User: The target is a polymerase nucleotidyl transferase domain-containing protein, and the binder is an antibody Fv. Where do they meet?

Target: MAKTKEESKIGEIVVELFKQRGLSISKVVVFGSYAAGLQKNDSDIDLIIVSSDFREKSIFEKVELTTGIGWELVKRTKKPFDLMYYSDIEWEEGNSLIINAAKESGKVIYG

Starting binder: VH: EVTLKESGPALVKPTQTLTLTCTFSGFFFLASDVGVGWIRQPPGKALEWLANIWWDGAKTYNPSLKNRLTISKDTSKNQVVLTMTNMDPVDTATYYCARQRMGTLSVWGQGTMVTVSS VL: DIQMTQSPSSLSASVGDRVTITCLASEDIGERLAWYQQKPGKAPKLLIYAGDILQSGVPSRFSGSGSGTDYTLTISSLQPEDFATYYCQQTYSSSLTFGGGTKVEIK

The predicted pose of the binder on its target:
């Protein structure tokens, strides 16, 4: 699947921000209406970020590790984001509705 | 499409506890930066933030009202509930719920008017 | 609590005028500021977030600017449908606060 210039920019920013925090990235996935080209004026960009550094981490711990990433994405892209953080193990096991939807209709923009 | 709707009593007597329910739809993703907030507006006056709850369960309250407020969610019903104890006529206002993202209130309900009188 | 001082409290202007509304925070809020429009009898509507980012679907005559403690909403050419009350809101603290509002009346 071909990436747009915007998607490539989003992927590059996420990778940069993770590197600054000493975090690895396995995969960045865009899904939902943005990935299908159906975004509406008030739609967020739905973004899944997969990292082995999220293994055994609670939602609170993942948010703590990633402080400021949402703000930087918003300021650099001028777009609103919904950020969802999963470990590589959670992504591979795939038992959530969100992960299954992203695997079926999402677009990998890094990894 | 994201929508929110407030429900609860239109009339409450002083000292009673107000319970308001926000029923929402169109939230198909639960992100760590997303929540629901409550805001009120007395007739002809400015907006006043009351409380927030995120989908991870974290909560914040207006410090001047925190002893009177409790916010909770019922994810099985797509609902957020606010209770406010010891109501007084000065609490007469339109009460709104809104979808919050990093503090910004991106989508609002239509509001529900609550009158507090004897 | 971060206090938000909004001025003016009201103004009257003609269609086509440039309107400027200011919002002063009691401390540096790092551009974590939103602007809302509220028409009579309606819920508020988000216009601008993160200080200067226009919400999708909002006319380009609206713009936000500022940094630190000083923020401005500008309507470059006032239209009849812009009659409303405008609110700023800081989003820096977990304890959110609004400005007192600016009522814009069309002459």
């Amino acid at each position: 699947m071909a990436k747009t210039k915007e998607e490539s920019k989003i992927g590059e920013i996420v990778v940069e921000l993770f590197k600054q925090r000493g975090l690895s990235i396995s995969k960045v996935v865009v899904f939902g209406s943005y990935a299908a080209g159906l975004q509406k004026n008030d739609s967020d960009i739905d973004l899944i970020i997969v990292s082995s550094d999220f293994r055994e981490k609670s939602i609170f711990e993942k948010v703590e590790l990633t402080t400021g990433i949402g703000w930087e994405l918003v300021k650099r892209t001028k777009k609103p984001f919904d950020l969802m953080y999963y470990s590589d193990i959670e992504w591979e096991e795939g038992n959530s509705l969100i992960i299954n939807a992203a695997k079926e209709s999402g677009k990998v923009i890094y990894g | 499409e994201v929508t929110l709707k407030e429900s609860g009593p239109a009339l409450v007597k002083p000292t009673q506890t107000l319970t308001l329910t926000c029923t929402f739809s169109g939230f198909f993703f639960l992100a760590s930066d997303v929540g629901v907030g409550w805001i009120r507006q007395p007739p002809g006056k400015a907006l006043e933030w009351l409380a927030n709850i995120w989908w991870d369960g974290a909560k914040t309250y207006n410090p001047s009202l925190k002893n009177r407020l409790t916010i909770s969610k019922d994810t099985s019903k797509n609902q957020v509930v606010l209770t406010m104890t010891n109501m007084d006529p000065v609490d007469t206002a339109t009460y709104y719920c809104a979808r919050q993202r990093m503090g910004t209130l991106s989508v609002w309900g239509q509001g529900t008017m609550v009158t507090v009188s004897s | 609590d971060i206090q938000m001082t909004q001025s003016p409290s009201s103004l009257s202007a003609s269609v086509g005028d440039r309107v400027t509304i200011t919002c002063l925070a009691s401390e540096d809020i790092g551009e974590r500021l939103a602007w809302y429009q509220q028409k009579p009898g309606k819920a508020p509507k988000l216009l601008i977030y993160a200080g200067d980012i226009l919400q999708s679907g909002v006319p380009s005559r609206f713009s936000g600017s500022g940094s630190g403690t000083d923020y401005t909403l500008t309507i470059s050419s006032l239209q009849p449908e812009d009659f409303a009350t405008y609110y700023c809101q800081q989003t820096y603290s977990s304890s959110l606060t609004f400005g007192g509002g600016t009522k814009v009346e069309i002459k």

Model: The site spans helices bearing Val63, Trp71 and Lys75, a strand including Asp82, and nearby loops. Binder residues are marked HC (heavy chain) or LC (light chain), numbered sequentially along each. All structures and outcomes are computed, with no experimental confirmation.

User: Round one puts phenylalanine in place of HC Ser32, which grazes target Val63, Leu83 and Tyr85. Is that favourable?

Model: Yes, predicted favourable, and it becomes the parent, the running best. Phenylalanine packs against target Lys62, Val63 and Tyr85 and forms a backbone hydrogen bond with Leu83. The ring probably fills space that serine leaves empty.

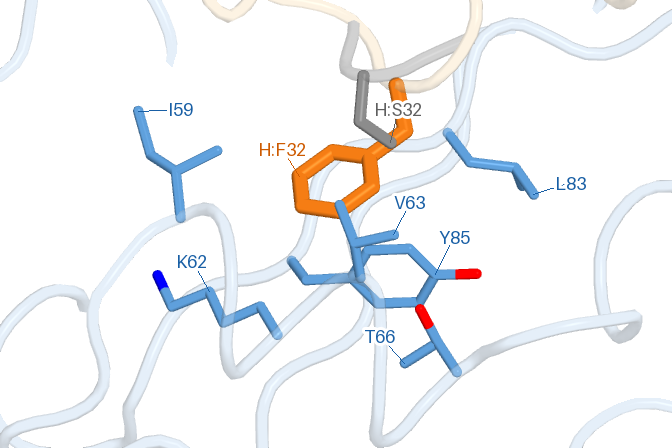
Phenylalanine (orange) in place of HC Ser32 (gray), with target Lys62, Val63, Leu83 and Tyr85 (blue). Dashes in these pictures mark polar contacts in a single prediction; the text goes by what most predictions agree on, which may be fewer bonds.

User: Say we put glutamine in place of HC Trp55, which rests on target Val63. Gain or loss?

Model: A predicted loss. Glutamine finds no steady partner, and HC Phe32 loses its backbone bond. A polar amide seems ill suited to this hydrophobic patch.

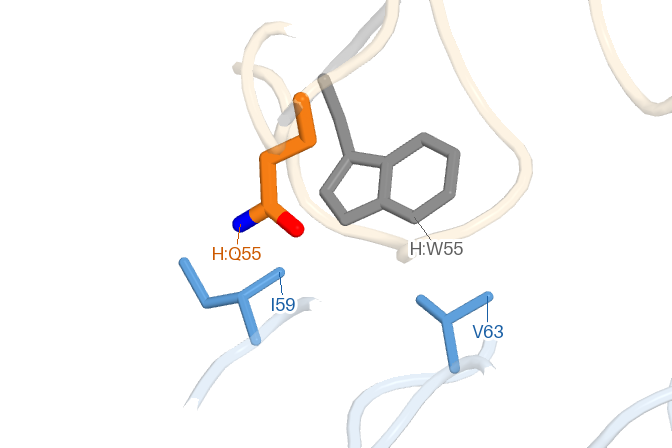
Glutamine in place of HC Trp55, with target Ile59 and Val63.

User: LC Ser56 touches and hydrogen-bonds to target Asp42. Histidine in its place: better, worse or tie?

Model: A predicted tie, so serine stays. Histidine keeps the contact without the hydrogen bond, suggesting that bond matters little.

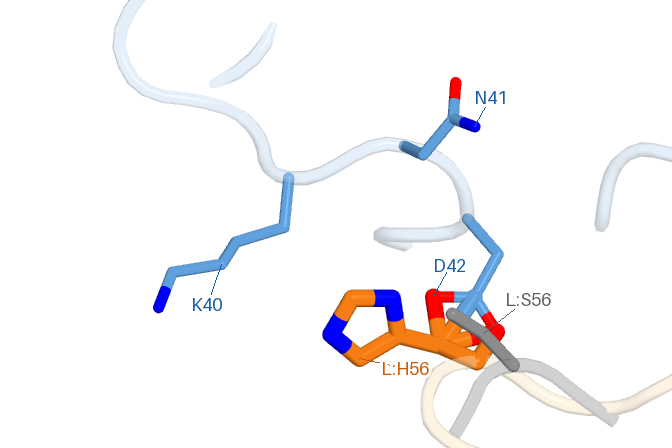
Histidine in place of LC Ser56, with target Asn41 and Asp42.

User: Is phenylalanine in place of LC Arg32, which lies against target Trp71, predicted to bind better?

Model: No, predicted far worse, with no reliable bound arrangement. Perhaps the tryptophan ring prefers a flexible, positively charged neighbour.

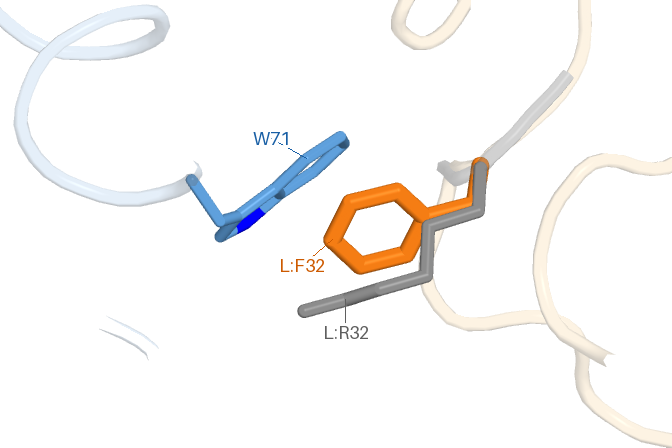
Phenylalanine in place of LC Arg32, overlaid on the parent's pose, with target Trp71.

User: LC Glu31 touches target Trp71 and forms a salt bridge with Lys75. Is leucine in its place worth it?

Model: Probably not; predicted binding falls sharply. Leucine still touches the tryptophan, but target Lys75 loses this bridge and its bonds to LC Ala50 and Asp52. Glutamate may hold that whole network together.

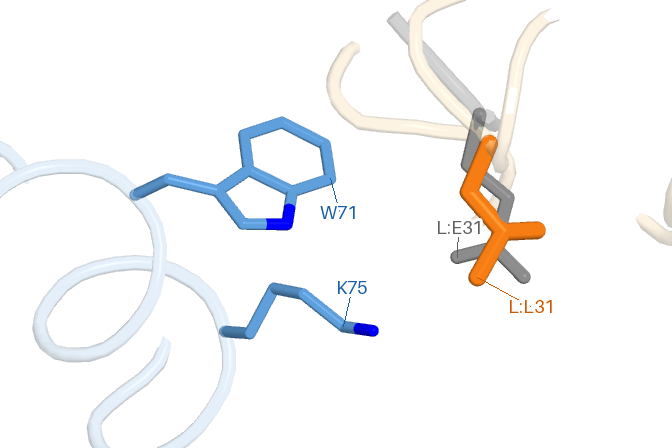
Leucine in place of LC Glu31, with target Trp71 and Lys75.

User: LC Ile53 sits against target Val74, Lys75 and Lys78. Is aspartate in its place worse than the parent?

Model: Yes, predicted much worse, and the binder's placement becomes uncertain. Although the lysines are positive, their carbon chains and the valine probably call for a nonpolar partner.

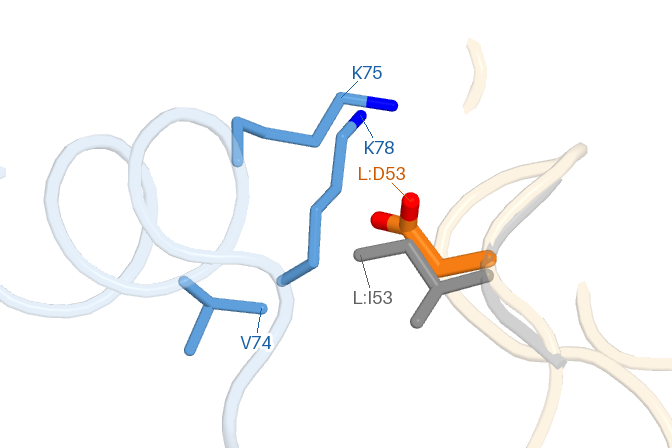
Aspartate in place of LC Ile53, overlaid on the parent's pose, with target Val74, Lys75 and Lys78.

User: Take asparagine in place of HC Phe32, tyrosine in place of HC Arg101 and glycine in place of LC Ala50. The originals respectively meet the target's Val63 patch; Asp44, Phe81 and Asp82; and Trp71 and Lys75. Favourable?

Model: No, predicted strongly unfavourable, with no dependable complex. Losing ring packing and salt bridges together is a plausible cause, though no single replacement can be blamed.

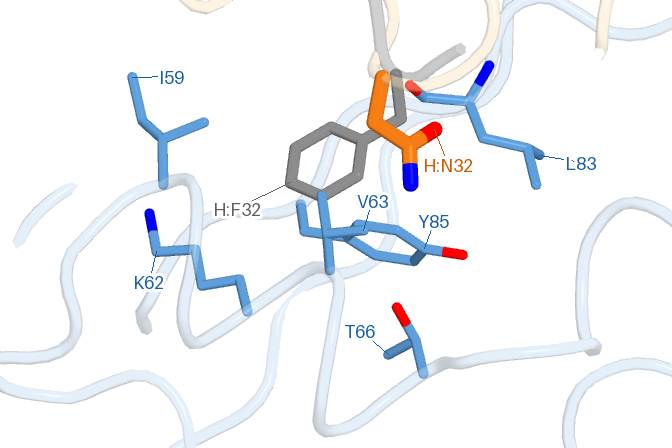
Asparagine in place of HC Phe32, with target Lys62, Val63 and Tyr85.

User: Suppose asparagine replaces both HC Phe28, on target Ile98, and HC Met102, on target Gly70 and Val74, with tryptophan in place of LC Ile53, also on that valine. Gain or loss?

Model: A large predicted loss, leaving the contacts uncertain. The asparagines may give up hydrophobic packing, or tryptophan may crowd the helix.

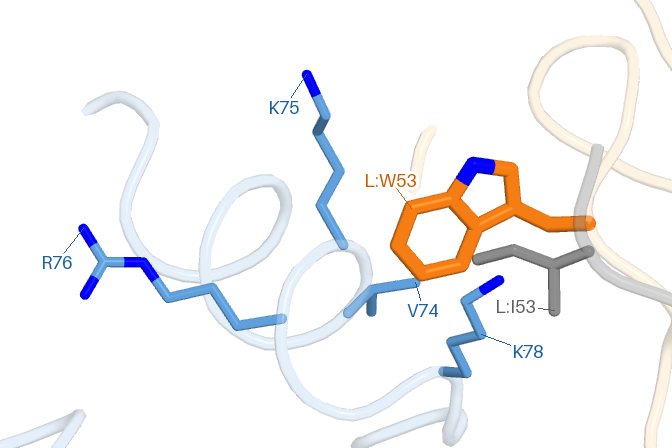
Tryptophan in place of LC Ile53, with target Val74, Lys75 and Lys78.

User: Rate threonine in place of HC Leu30, valine in place of HC Ala31 and tyrosine in place of LC Ile53. The originals touch target Ile98, Asp82 and the Val74 patch, respectively.

Model: Predicted far worse. No trustworthy pose emerges, so contacts cannot explain the drop.

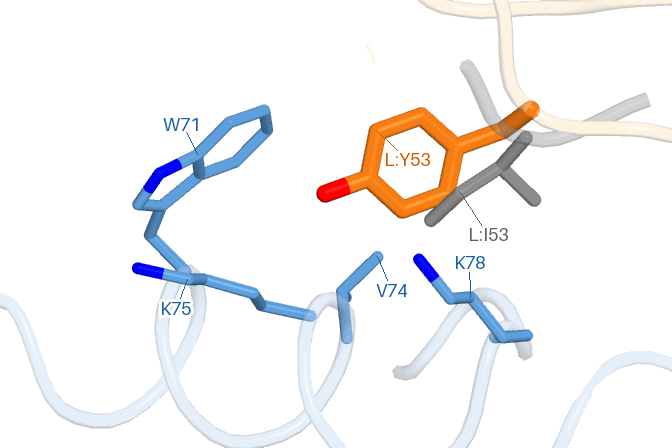
Tyrosine in place of LC Ile53, with target Trp71, Val74 and Lys78.

User: HC Leu30, LC Tyr49 and LC Ser56 touch target Ile98, Val74 and Asp42. Do asparagine, valine and tyrosine in their respective places make a better binder?

Model: No, predicted much worse, with the binding geometry unresolved. Disturbing two hydrophobic contacts may be responsible.

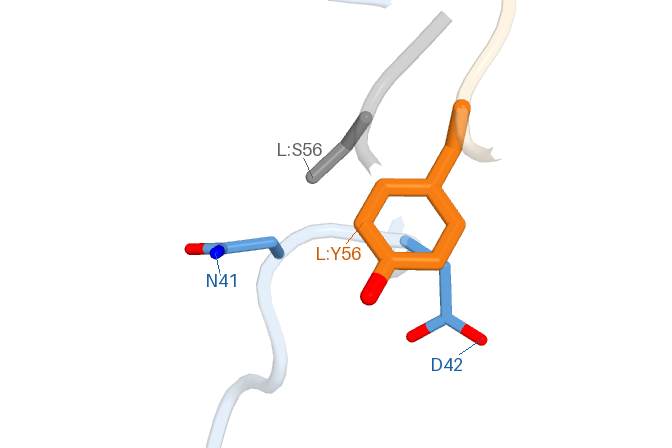
Tyrosine in place of LC Ser56, with target Asn41 and Asp42.

User: What about just arginine in place of LC Ser56, beside target Asp42? Worth it?

Model: Not for binding; no real change is expected, so the parent stands. Arginine touches target Asn41 and hydrogen-bonds to the Lys40 backbone, but repulsion from nearby Lys79 may cancel the benefit.

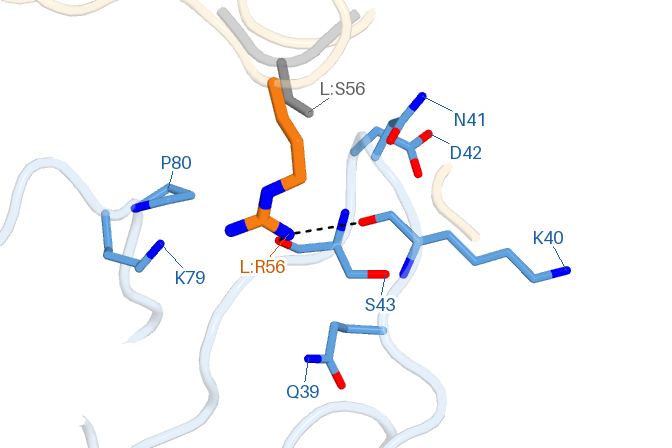
Arginine in place of LC Ser56, with target Lys40, Asn41 and Lys79.

User: This round puts leucine in place of both HC Phe28, on target Ile98, and LC Ile53, on the Val74 patch, plus arginine in place of LC Ala50, on target Trp71 and Lys75. Worse than the parent?

Model: Yes, predicted far worse, without a convincing pose. Arginine could crowd the helix or repel its lysine, but its effect is not isolated.

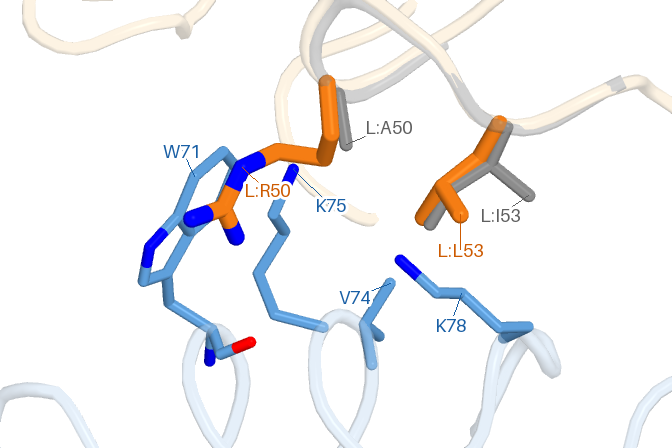
Leucine and arginine in place of LC Ile53 and Ala50, overlaid on the parent's pose, with target Trp71, Val74 and Lys75.

User: HC Arg99 pairs with target Asp44, LC Glu31 pairs with target Lys75, and LC Ile53 covers target Val74. Are serine, tyrosine and arginine in their respective places favourable?

Model: No, predicted highly unfavourable, and the binder cannot be placed reliably. Removing two salt bridges while adding positive charge near lysines is a likely reason.

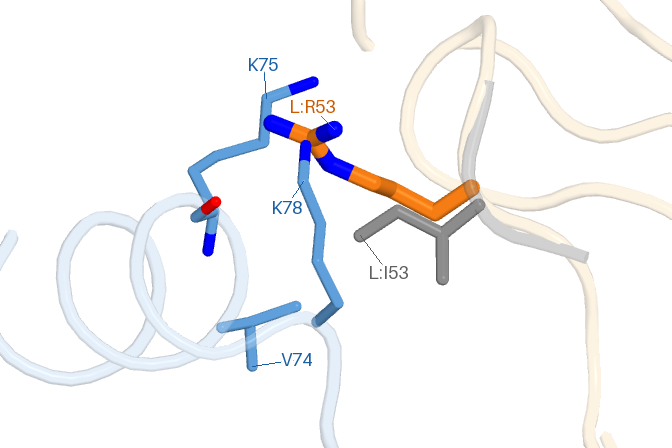
Arginine in place of LC Ile53, overlaid on the parent's pose, with target Val74, Lys75 and Lys78.

User: Say we put phenylalanine in place of HC Trp55, on target Val63. Gain or loss?

Model: A predicted gain, giving a new parent. Phenylalanine reaches target Ile59 as well as Val63, and HC Asp56 now meets that isoleucine too. The smaller ring probably fits more snugly while staying hydrophobic.

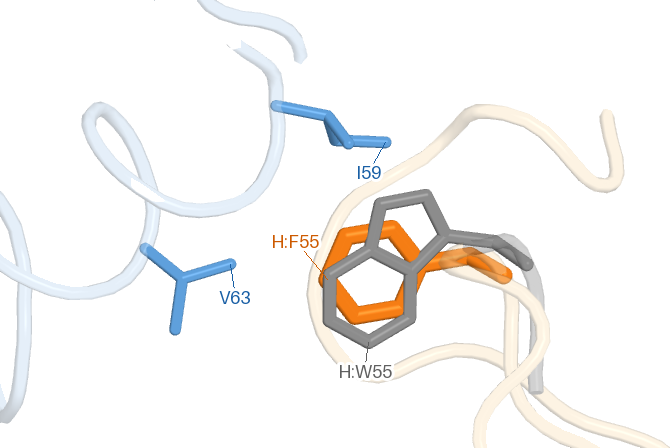
Phenylalanine in place of HC Trp55, with target Ile59 and Val63.

User: HC Arg101 forms salt bridges with target Asp44 and Asp82 and bonds to the Phe81 backbone. Glycine in its place: better, worse or tie?

Model: Predicted worse. Glycine holds no steady contact, and new packing between HC Met102 and target Phe81 apparently cannot replace the charge pairing.

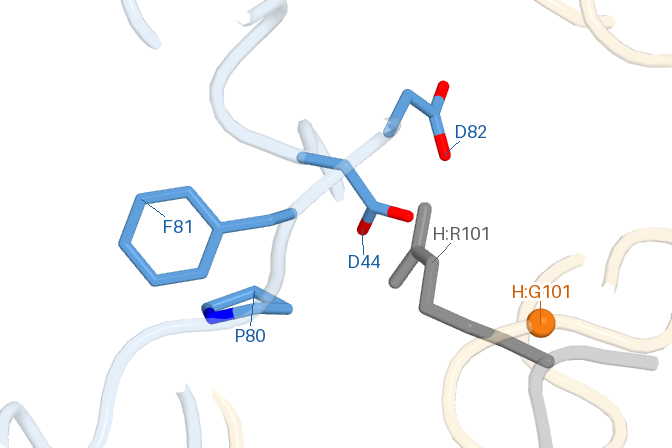
Glycine in place of HC Arg101, with target Asp44, Phe81 and Asp82.

User: Consider isoleucine in place of HC Leu30, on target Ile98, with leucine in place of both HC Met102, on target Gly70 and Trp71, and LC Tyr92, which has no stable contact. A better binder?

Model: Yes, predicted better, and all three join the parent. HC Ile30 keeps target Ile98, HC Leu102 keeps only target Gly70, and LC Leu92 remains unengaged. HC Phe28 gains target Met84, suggesting subtle repacking, but no one replacement earns the credit.

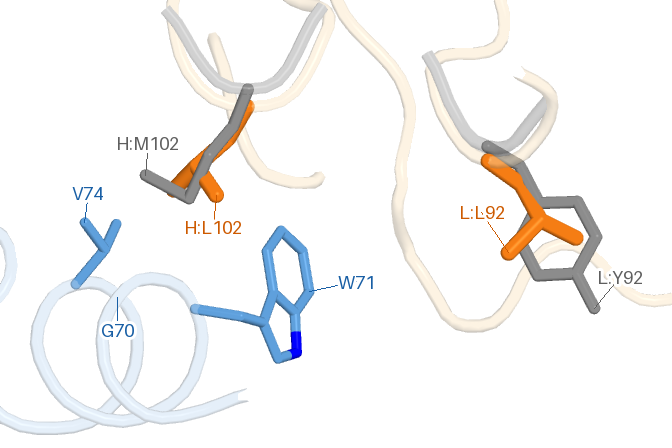
Leucines in place of HC Met102 and LC Tyr92, with target Gly70, Trp71 and Val74.

User: HC Phe28 touches target Phe31, Asp46, Met84 and Ile98; HC Phe55, target Ile59 and Val63; LC Arg32, target Trp71. Are tryptophan, leucine and lysine in their respective places worth it?

Model: Probably not; predicted binding drops steeply. Lysine keeps its contact, but both HC positions lose theirs, suggesting that shape matters as well as hydrophobicity.

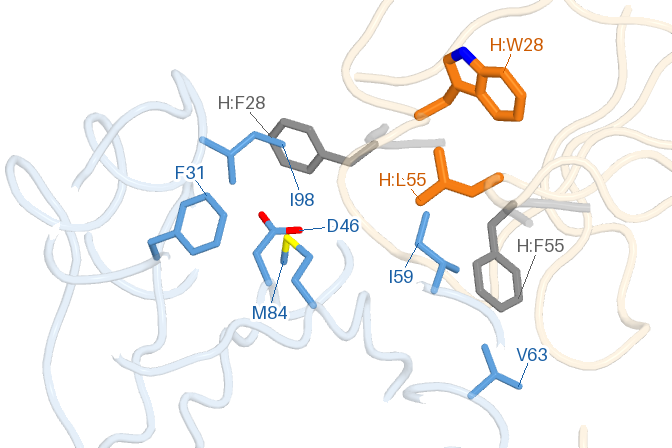
Tryptophan and leucine in place of HC Phe28 and Phe55, with target Ile59, Val63, Met84 and Ile98.

User: LC Ala50 touches target Trp71 and bonds through its backbone to Lys75. Is leucine in its place worse than the parent?

Model: Yes, predicted far worse. Leucine keeps both interactions and adds packing on target Val74 and Lys75, while HC Phe28 loses target Met84. These contacts do not readily explain so large a fall.

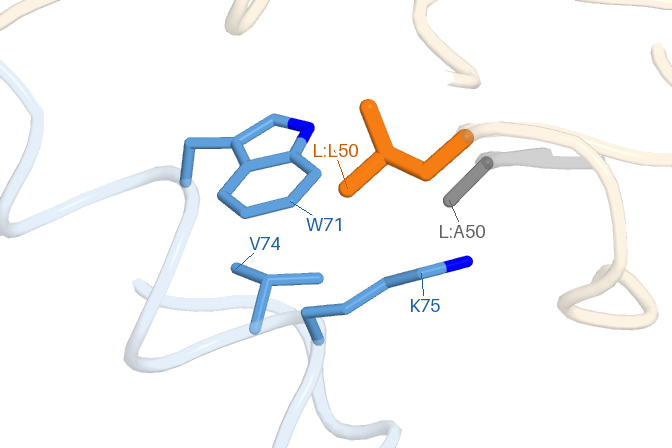
Leucine in place of LC Ala50, with target Trp71, Val74 and Lys75.

User: Which design is best overall?

Model: The one carrying HC Ile30, Phe32, Phe55 and Leu102 with LC Leu92, predicted to bind far better than the start.

Its sequence: VH: EVTLKESGPALVKPTQTLTLTCTFSGFFFIAFDVGVGWIRQPPGKALEWLANIWFDGAKTYNPSLKNRLTISKDTSKNQVVLTMTNMDPVDTATYYCARQRLGTLSVWGQGTMVTVSS VL: DIQMTQSPSSLSASVGDRVTITCLASEDIGERLAWYQQKPGKAPKLLIYAGDILQSGVPSRFSGSGSGTDYTLTISSLQPEDFATYYCQQTLSSSLTFGGGTKVEIK

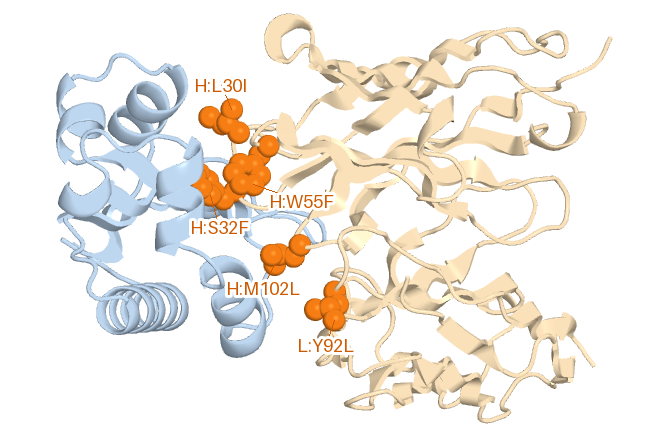
The final complex, with the target pale blue, the binder pale orange and the replaced side chains as orange spheres.

User: What does this target want from a binder?

Model: The predictions favor well-fitted hydrophobic groups alongside matched charges. Phenylalanines at HC 32 and 55, around target Val63, each give a computed gain alone. HC Phe28 and Ile30 cover target Ile98 and HC Leu102 rests on target Gly70, though these are tested only in combinations. HC Arg99 and Arg101 supply positive charge to the target's Asp44 and Asp82 patch.

Along the target's Trp71 and Lys75 helix, the predictions favor acidic LC Glu31, positive LC Arg32, small LC Ala50 and nonpolar LC Ile53, while LC 56 tolerates some variety. They argue against putting polar side chains on hydrophobic patches, removing salt bridges, or adding bulk merely to make more contacts.